Side-chain changes in a minibinder against a copper-binding protein

The target was a plastocyanin/azurin family copper-binding protein from Acetobacteraceae.

Target sequence: MRGPIVRLSPGLFLALLPAAATPSVVVPPAVAVDIADFAFGPAEIAVAPGTTIVWTNRDDIPHDVVAADAPRAFRSAPLDTDERFAFRFDREGRFPYYCSLHSRMQGVVVVR

Starting binder sequence: MDLKKAFSEYKEIMISLKENGVSSEDASKVQSKISNIKVAIEAKENGLSESEAKELKKKFKRMQVEIIELIQLNDQ

Here is the predicted structure of the unmutated complex.
Amino acid sequence: MRGPIVRLSPGLFLALLPAAATPSVVVPPAVAVDIADFAFGPAEIAVAPGTTIVWTNRDDIPHDVVAADAPRAFRSAPLDTDERFAFRFDREGRFPYYCSLHSRMQGVVVVR
Amino acid sequence: MDLKKAFSEYKEIMISLKENGVSSEDASKVQSKISNIKVAIEAKENGLSESEAKELKKKFKRMQVEIIELIQLNDQ
Repeated sequence: MRGPIVRLSPGLFLALLPAAATPSVVVPPAVAVDIADFAFGPAEIAVAPGTTIVWTNRDDIPHDVVAADAPRAFRSAPLDTDERFAFRFDREGRFPYYCSLHSRMQGVVVVR
Repeated sequence: MDLKKAFSEYKEIMISLKENGVSSEDASKVQSKISNIKVAIEAKENGLSESEAKELKKKFKRMQVEIIELIQLNDQ
């Protein structure tokens, strides 16, 4: 190995950080939905208008994310393991969706 | 079910979807055949080297991507 290392955590300092109340204009964070075990988790999610939802496939097989109502508001490409699909929901409403290969895999986004 | 039969059933699914589109009966058959292929691959992996198992999983993932793409092409 490379010479000796002395790893000491400096347990010394911490927290003289001032409690800054920083403000103020916050971009809404993306909201995550996992695709795992042939399910969307959570299956139902409620978000405010302007929210971006990011689906991540955790399964060993591919899935997609397809809006159920016509005309379809969104349809992802096939998502292999760890691939992601993002969609921003700007309009209020109820948006059921499913996986096109596993049509009993269902979810719903409620924008309100 | 052995892997040769499993892949042969995959090819039958792909031909049917390309020629006839996806009905509700076809979607149920696709899900069942994919489940059977997954089980057959998992059973086989225990007898494979690490590199052989990885290559088999890669092939199976490509098959499923192709099925999803074909289903989406037939979607109206």

All structures and binding effects described here were predicted by computation, and none was measured.

The first variant was I34K+K61R+Q72I. In the starting binder, I34 lay against target L101, while K61 touched target D60, formed a salt bridge with D80 and hydrogen-bonded to T81. Binder Q72 hydrogen-bonded to target D64, R75 and S76. The variant was predicted to leave the binder less able to bind, and the starting design remained the running best. No reliable pose emerged, though a charged lysine probably made a poor partner for a leucine.

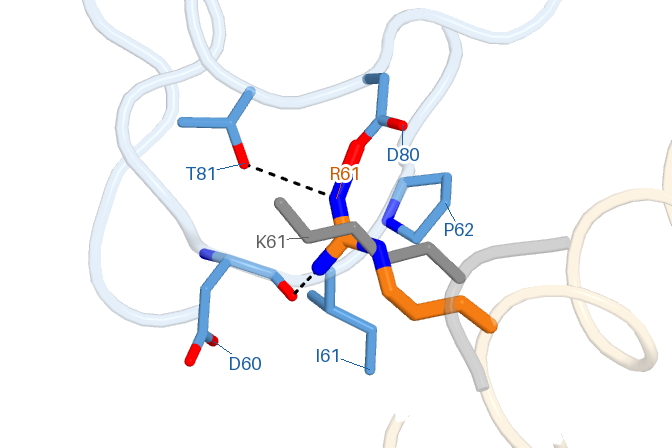
K61R is shown near target D60, D80 and T81, with the old side chain gray, the new one orange and target residues blue. Only one of the repeated predictions is pictured each time, with dashes for its possible hydrogen bonds; some don't hold up in repeat predictions, and the text doesn't count them.

K38R+V65I altered binder K38, which grazed target F38, and binder V65, which rested on target P62 and P78. The computed outcome was a gain in binding, and both changes were kept. R38 brushed target I61 as well as F38, and I65 met the same two prolines. The larger isoleucine may have covered their nonpolar rings more fully, but neither change was tested alone.

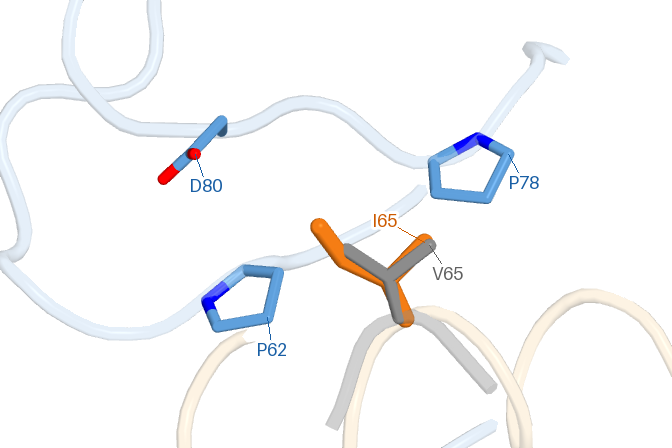
V65I is shown beside target P62, P78 and D80.

Q72M replaced the glutamine in the binder's third helix that hydrogen-bonded to target D64, R75 and S76. The modelled complex appeared about as stable as the running best, and the change was not adopted. Methionine lost the hydrogen bonds and lay against target R75 and A77, suggesting that flexible nonpolar packing could make up for them.

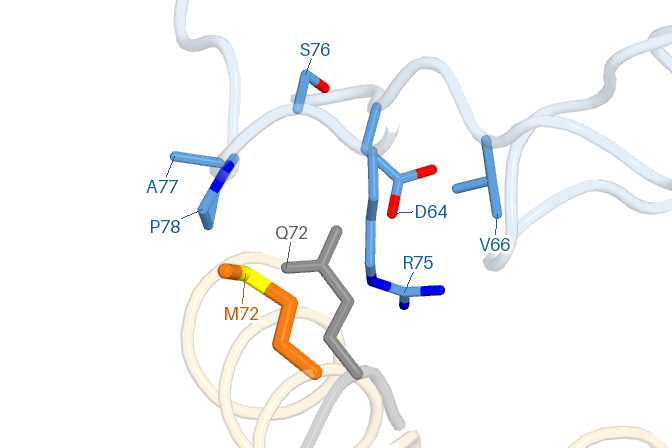
Q72M is shown with target D64, R75, S76 and A77.

R38Y+D75T changed binder R38, in light contact with target F38 and I61, and the binder's loop residue D75, salt-bridged to target R72 and R75. Association was predicted to be disfavored relative to the running best, which stood. Tyrosine settled against F38 and I61, but threonine only grazed R72, and binder E42 came near the like-charged target D60. The lost salt bridges plausibly outweighed the added packing.

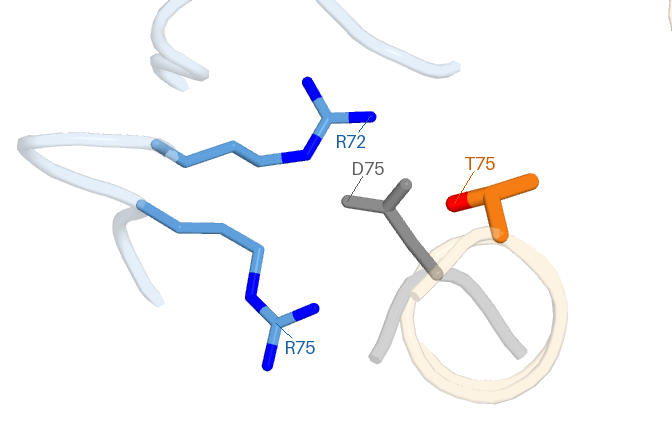
D75T is shown facing target R72 and R75.

I34T+Q64K+Q72R changed binder I34, on target L101, binder Q64, on target I61 and P62, and the hydrogen-bonding Q72. This variant was expected to bind far worse and was discarded. It could not be placed reliably on the target. Arginine close to target R75 may have been repelled, and the other changes put more polar groups against nonpolar surface.

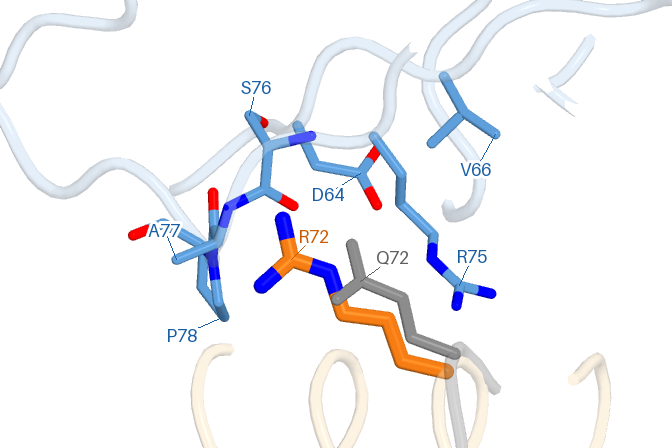
Q72R is shown near target D64 and R75, with the variant laid onto the earlier design's pose.

I67V shortened a side chain in the binder's third helix that touched target L101. Its predicted effect, in essence, was to leave binding as it was, and I67 stayed. Valine still reached L101, so the extra carbon of isoleucine apparently contributed little.

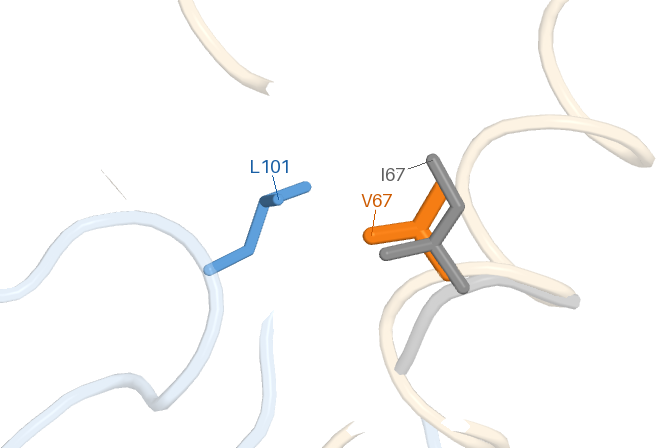
I67V is shown next to target L101.

In Q31R+R38Y+I68T, binder Q31 had skimmed target L101 and H102, and binder R38 had skimmed F38 and I61. Binder I68 had sat among target P62, H63, D64, P78 and L101. The variant was predicted to be far less able to bind and was dropped. No dependable pose was found. Small, polar threonine at so enclosed a position was a likely cause, although the other changes may have shared in the loss.

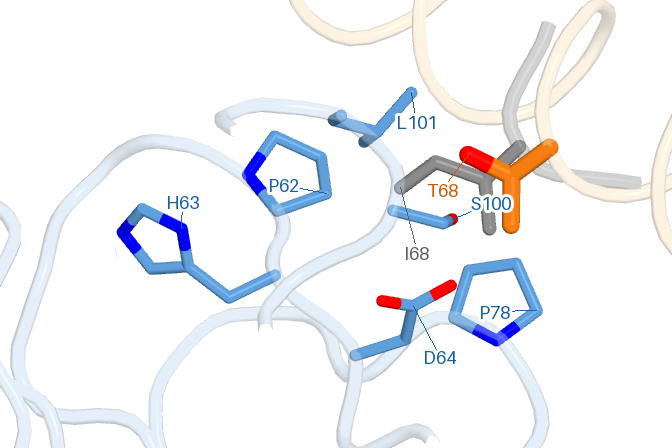
I68T is shown among target P62, H63, D64, P78 and L101.

K61R+I65D altered binder K61, salt-bridged to target D80, and binder I65, which covered target P62 and P78. The computed outcome was a large loss of binding, so neither change was kept. The pose was uncertain, but aspartate would have set a negative charge against two nonpolar rings and near D80, a harsher substitution than trading lysine for arginine.

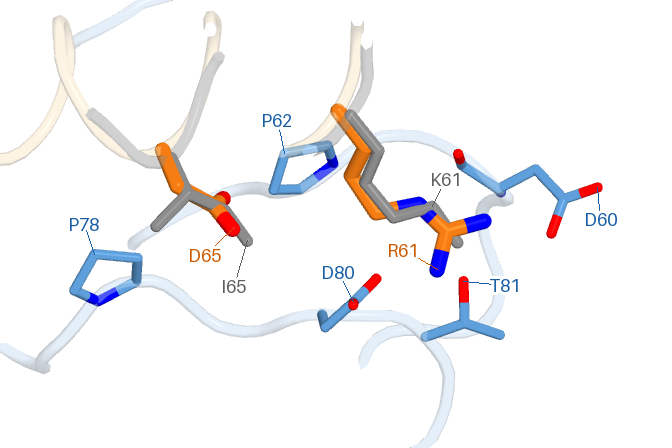
K61R+I65D is shown laid onto the earlier design's pose, near target D60, P62, P78 and D80.

R38V+D75Y changed the binder arginine beside target F38 and I61 and the binder aspartate paired with target R72 and R75. The modelled complex appeared less stable than the running best, and the variant was set aside. Valine touched I61, while tyrosine only brushed the arginines. Binder I34 lost target L101, and target D60 gained a salt bridge to binder K57 but also a like-charged neighbor in binder E42. Removing the charge at 75 again seemed costly, though position 38 had again changed with it.

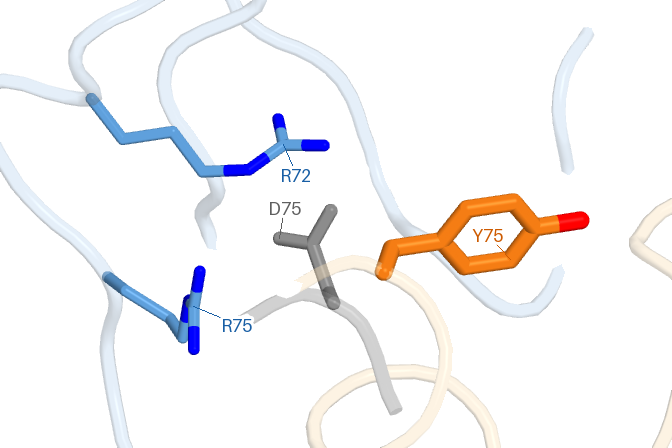
D75Y is shown with target R72 and R75.

I65V+E69K+Q72K changed binder I65, on target P62 and P78, binder E69, also on P78, and the glutamine bonded to target D64, R75 and S76. Predicted association was disfavored relative to the running best, which was retained. V65 and K69 kept their proline contacts, whereas K72 lay against R75 without hydrogen bonds. Added positive charge near that arginine probably hurt, as may the return to the smaller valine.

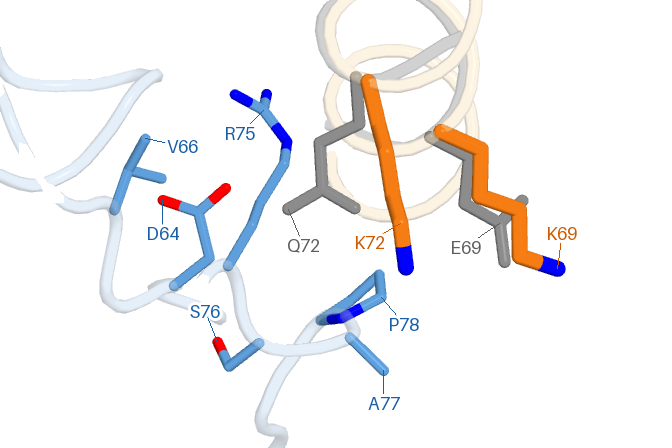
E69K+Q72K is shown near target D64, R75 and P78.

I65F+E69D changed two binder residues that shared target P78, with I65 also touching P62. The variant was expected to bind worse and was not carried forward. Without a trustworthy pose the cause stayed open: phenylalanine may have been too bulky beside the prolines, or aspartate, shorter and less suited to a helix, a poor substitute for glutamate.

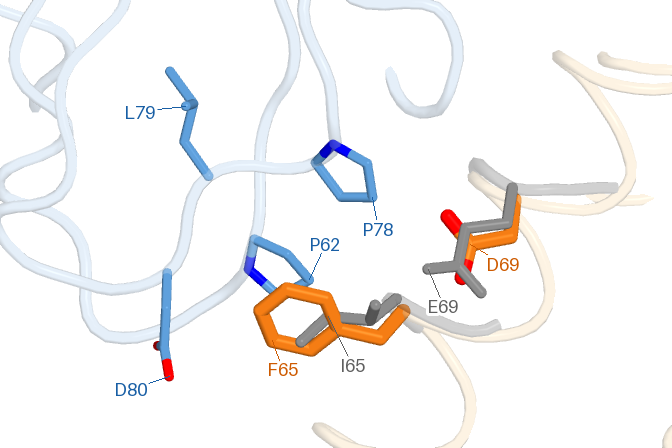
I65F+E69D is shown beside target P62, P78, L79 and D80.

V30H+Q31E+Q72M altered binder V30 and Q31, which lightly touched target L101, with Q31 also grazing H102, and replaced the hydrogen-bonding Q72. Its predicted effect was to boost binding, and it became the running best. H30 made no steady contact, but E31 lay against target H102 and hydrogen-bonded to the backbone and side chain of S103. M72 rested on target R75 with a backbone hydrogen bond, and binder K57 gained a salt bridge to target D60. Since Q72M alone had been neutral, the new bonds of E31 offered the likeliest explanation, though V30H could not be excluded.

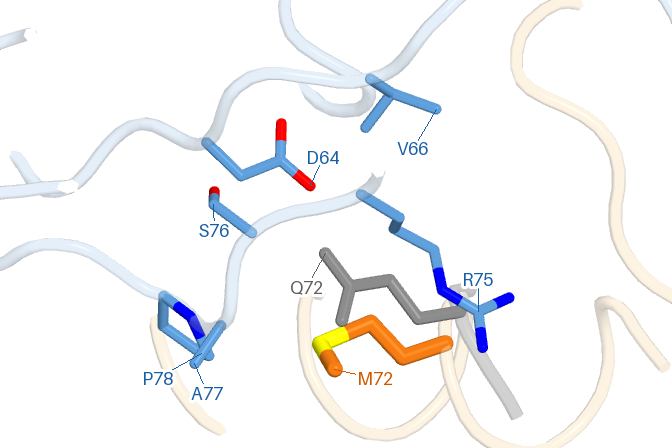
Q72M is shown beside target D64, R75, S76 and A77.

E69I+M72P replaced binder E69, on target P78, and binder M72, on target R75. The variant was predicted to leave the binder far less able to bind and was rejected. It yielded no reliable pose. Proline lacks the backbone amide hydrogen that a helix needs, so it may have distorted the end of the third helix; the part played by E69I was unresolved.

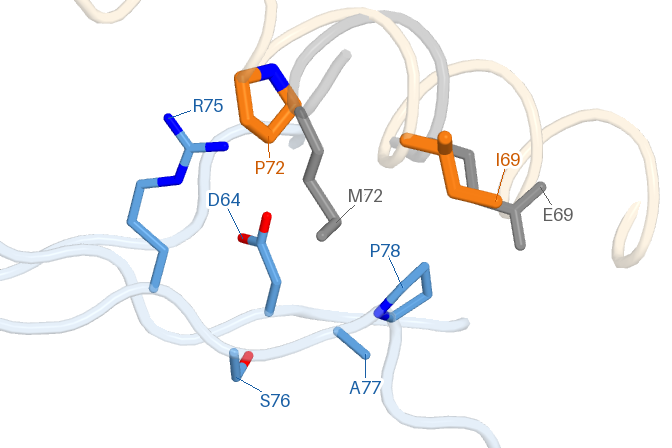
E69I+M72P is shown near target R75, A77 and P78.

I68F enlarged the binder residue surrounded by target P62, H63, D64, P78 and L101. The computed outcome was a gain in binding, and the change was kept. Phenylalanine retained those neighbors and also reached target C99. Binder S24 gained a hydrogen bond to the backbone of target S100, and binder I71 met target L101 as binder Q64 left it. This gain belonged to a single change, probably because the aromatic ring filled the site more completely.

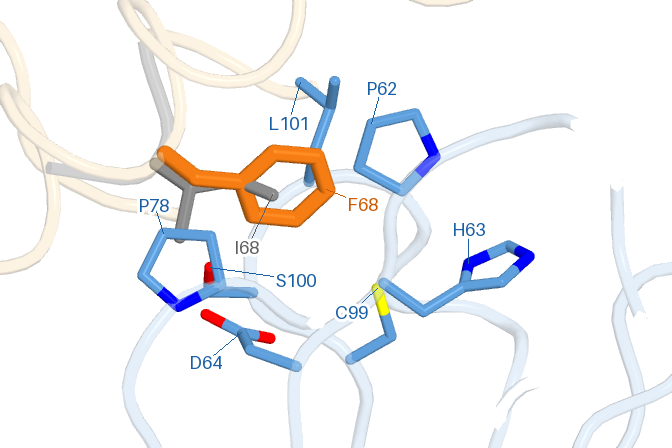
I68F is shown among target P62, H63, P78, C99 and L101.

K4E+D26T+N46K changed residues in the binder's first and second helices that had no steady contact with the target. The modelled complex appeared more stable than the running best, and all three were adopted. The new residues made no steady contact either, so the contacts did not explain the gain.

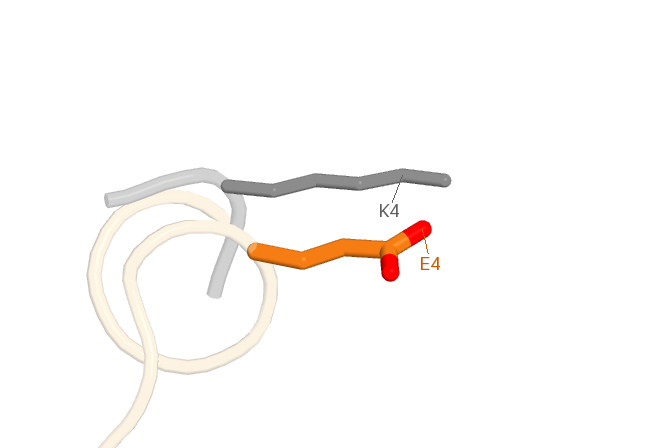
K4E is shown, with no target residue close enough to be drawn.

E31N+D75N neutralized binder E31, then resting on target H102, and binder D75, salt-bridged to target R72 and R75. Association was predicted to be strongly disfavored relative to the running best, and both acids stayed. No pose could be trusted. Asparagine resembles aspartate in size but cannot form salt bridges, which again pointed to the charge at 75, although the shorter reach at 31 may also have mattered.

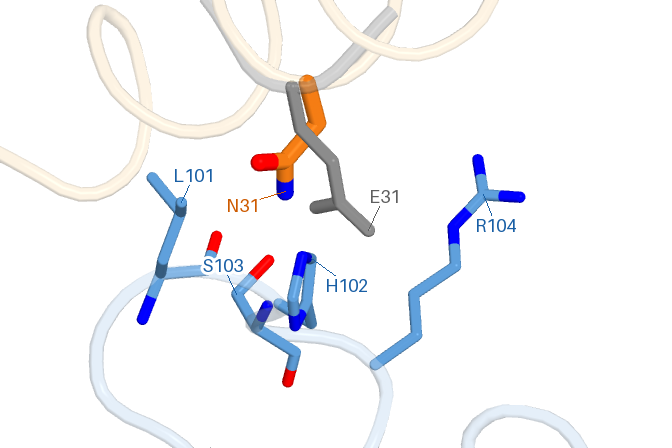
E31N is shown near target L101, H102 and S103, with the variant laid onto the earlier design's pose.

Y10L+K33Q altered residues in the binder's first and second helices, neither in steady contact with the target. The variant was expected to bind better and became the running best. Both positions remained out of contact, but binder E31 gained packing against target L101 and S103, and binder F60 against target I61. Binder S24 lost target S100, and binder K61 lost a salt bridge to target D60. The helices may have shifted, but no direct contact accounted for the result.

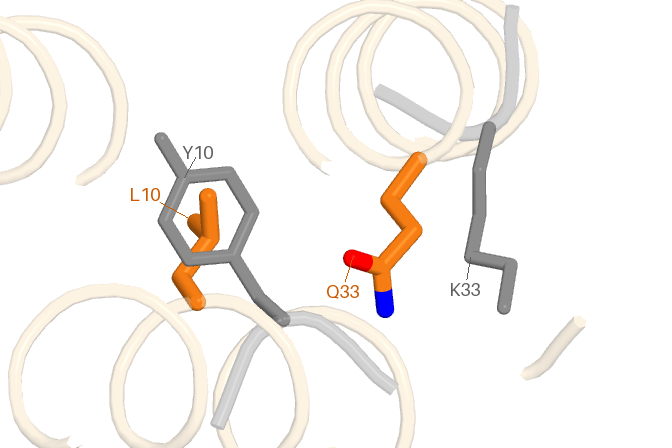
Y10L+K33Q is shown, with no target residue near enough to be drawn.

K61N replaced the binder lysine that touched target D60 and P62, paired with D80 and hydrogen-bonded to T81. Its predicted effect was to strengthen binding, and it was kept. Asparagine gave up D80 and T81, stayed against P62 and hydrogen-bonded to the backbone of D60. A short side chain bonded to backbone may have cost less to immobilize than a long, well-solvated lysine.

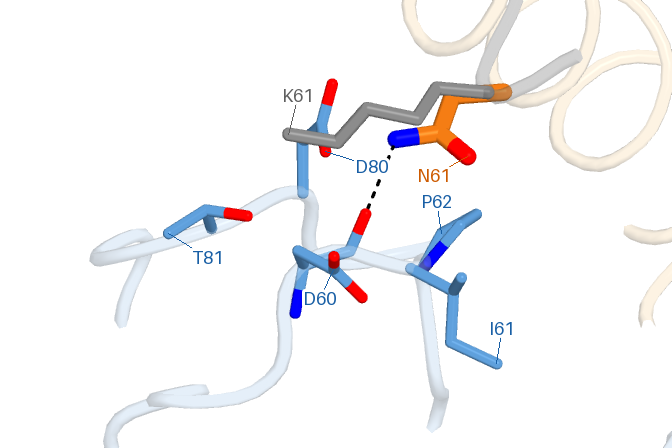
K61N is shown with target D60, P62, D80 and T81.

That variant was the best design overall, with a confidently modelled interface and far better predicted binding than the start.

Final binder sequence: MDLEKAFSELKEIMISLKENGVSSETASKHESQISNIRVAIEAKEKGLSESEAKELKKKFNRMQIEIFELIMLNDQ

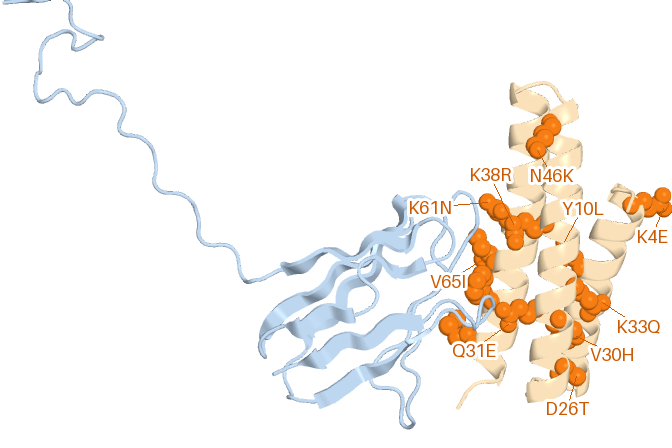
The whole final complex is shown with the target pale blue, the binder pale orange and side chains that differ from the start as orange spheres.

The predictions favored a nonpolar binder face over target I61, P62, P78 and L101. At its center, position 68 did best with phenylalanine, flanked by isoleucine at 65 on the prolines and by aliphatic residues at 34, 67 and 71 on L101. Around the rim, the favored binder had aspartate at 75 for target R72 and R75, glutamate at 31 for target S103, arginine at 38 on target F38 and I61, and lysine at 57 and asparagine at 61 for target D60. Position 72 accepted glutamine or methionine, and some gains came from outside the interface.

The choices to avoid were less certain, because each came with other changes. The predictions went against polar or charged residues at binder positions 34, 65 and 68, an aromatic ring at 65, positive charge or proline at 72, and any loss of the negative charge at 75.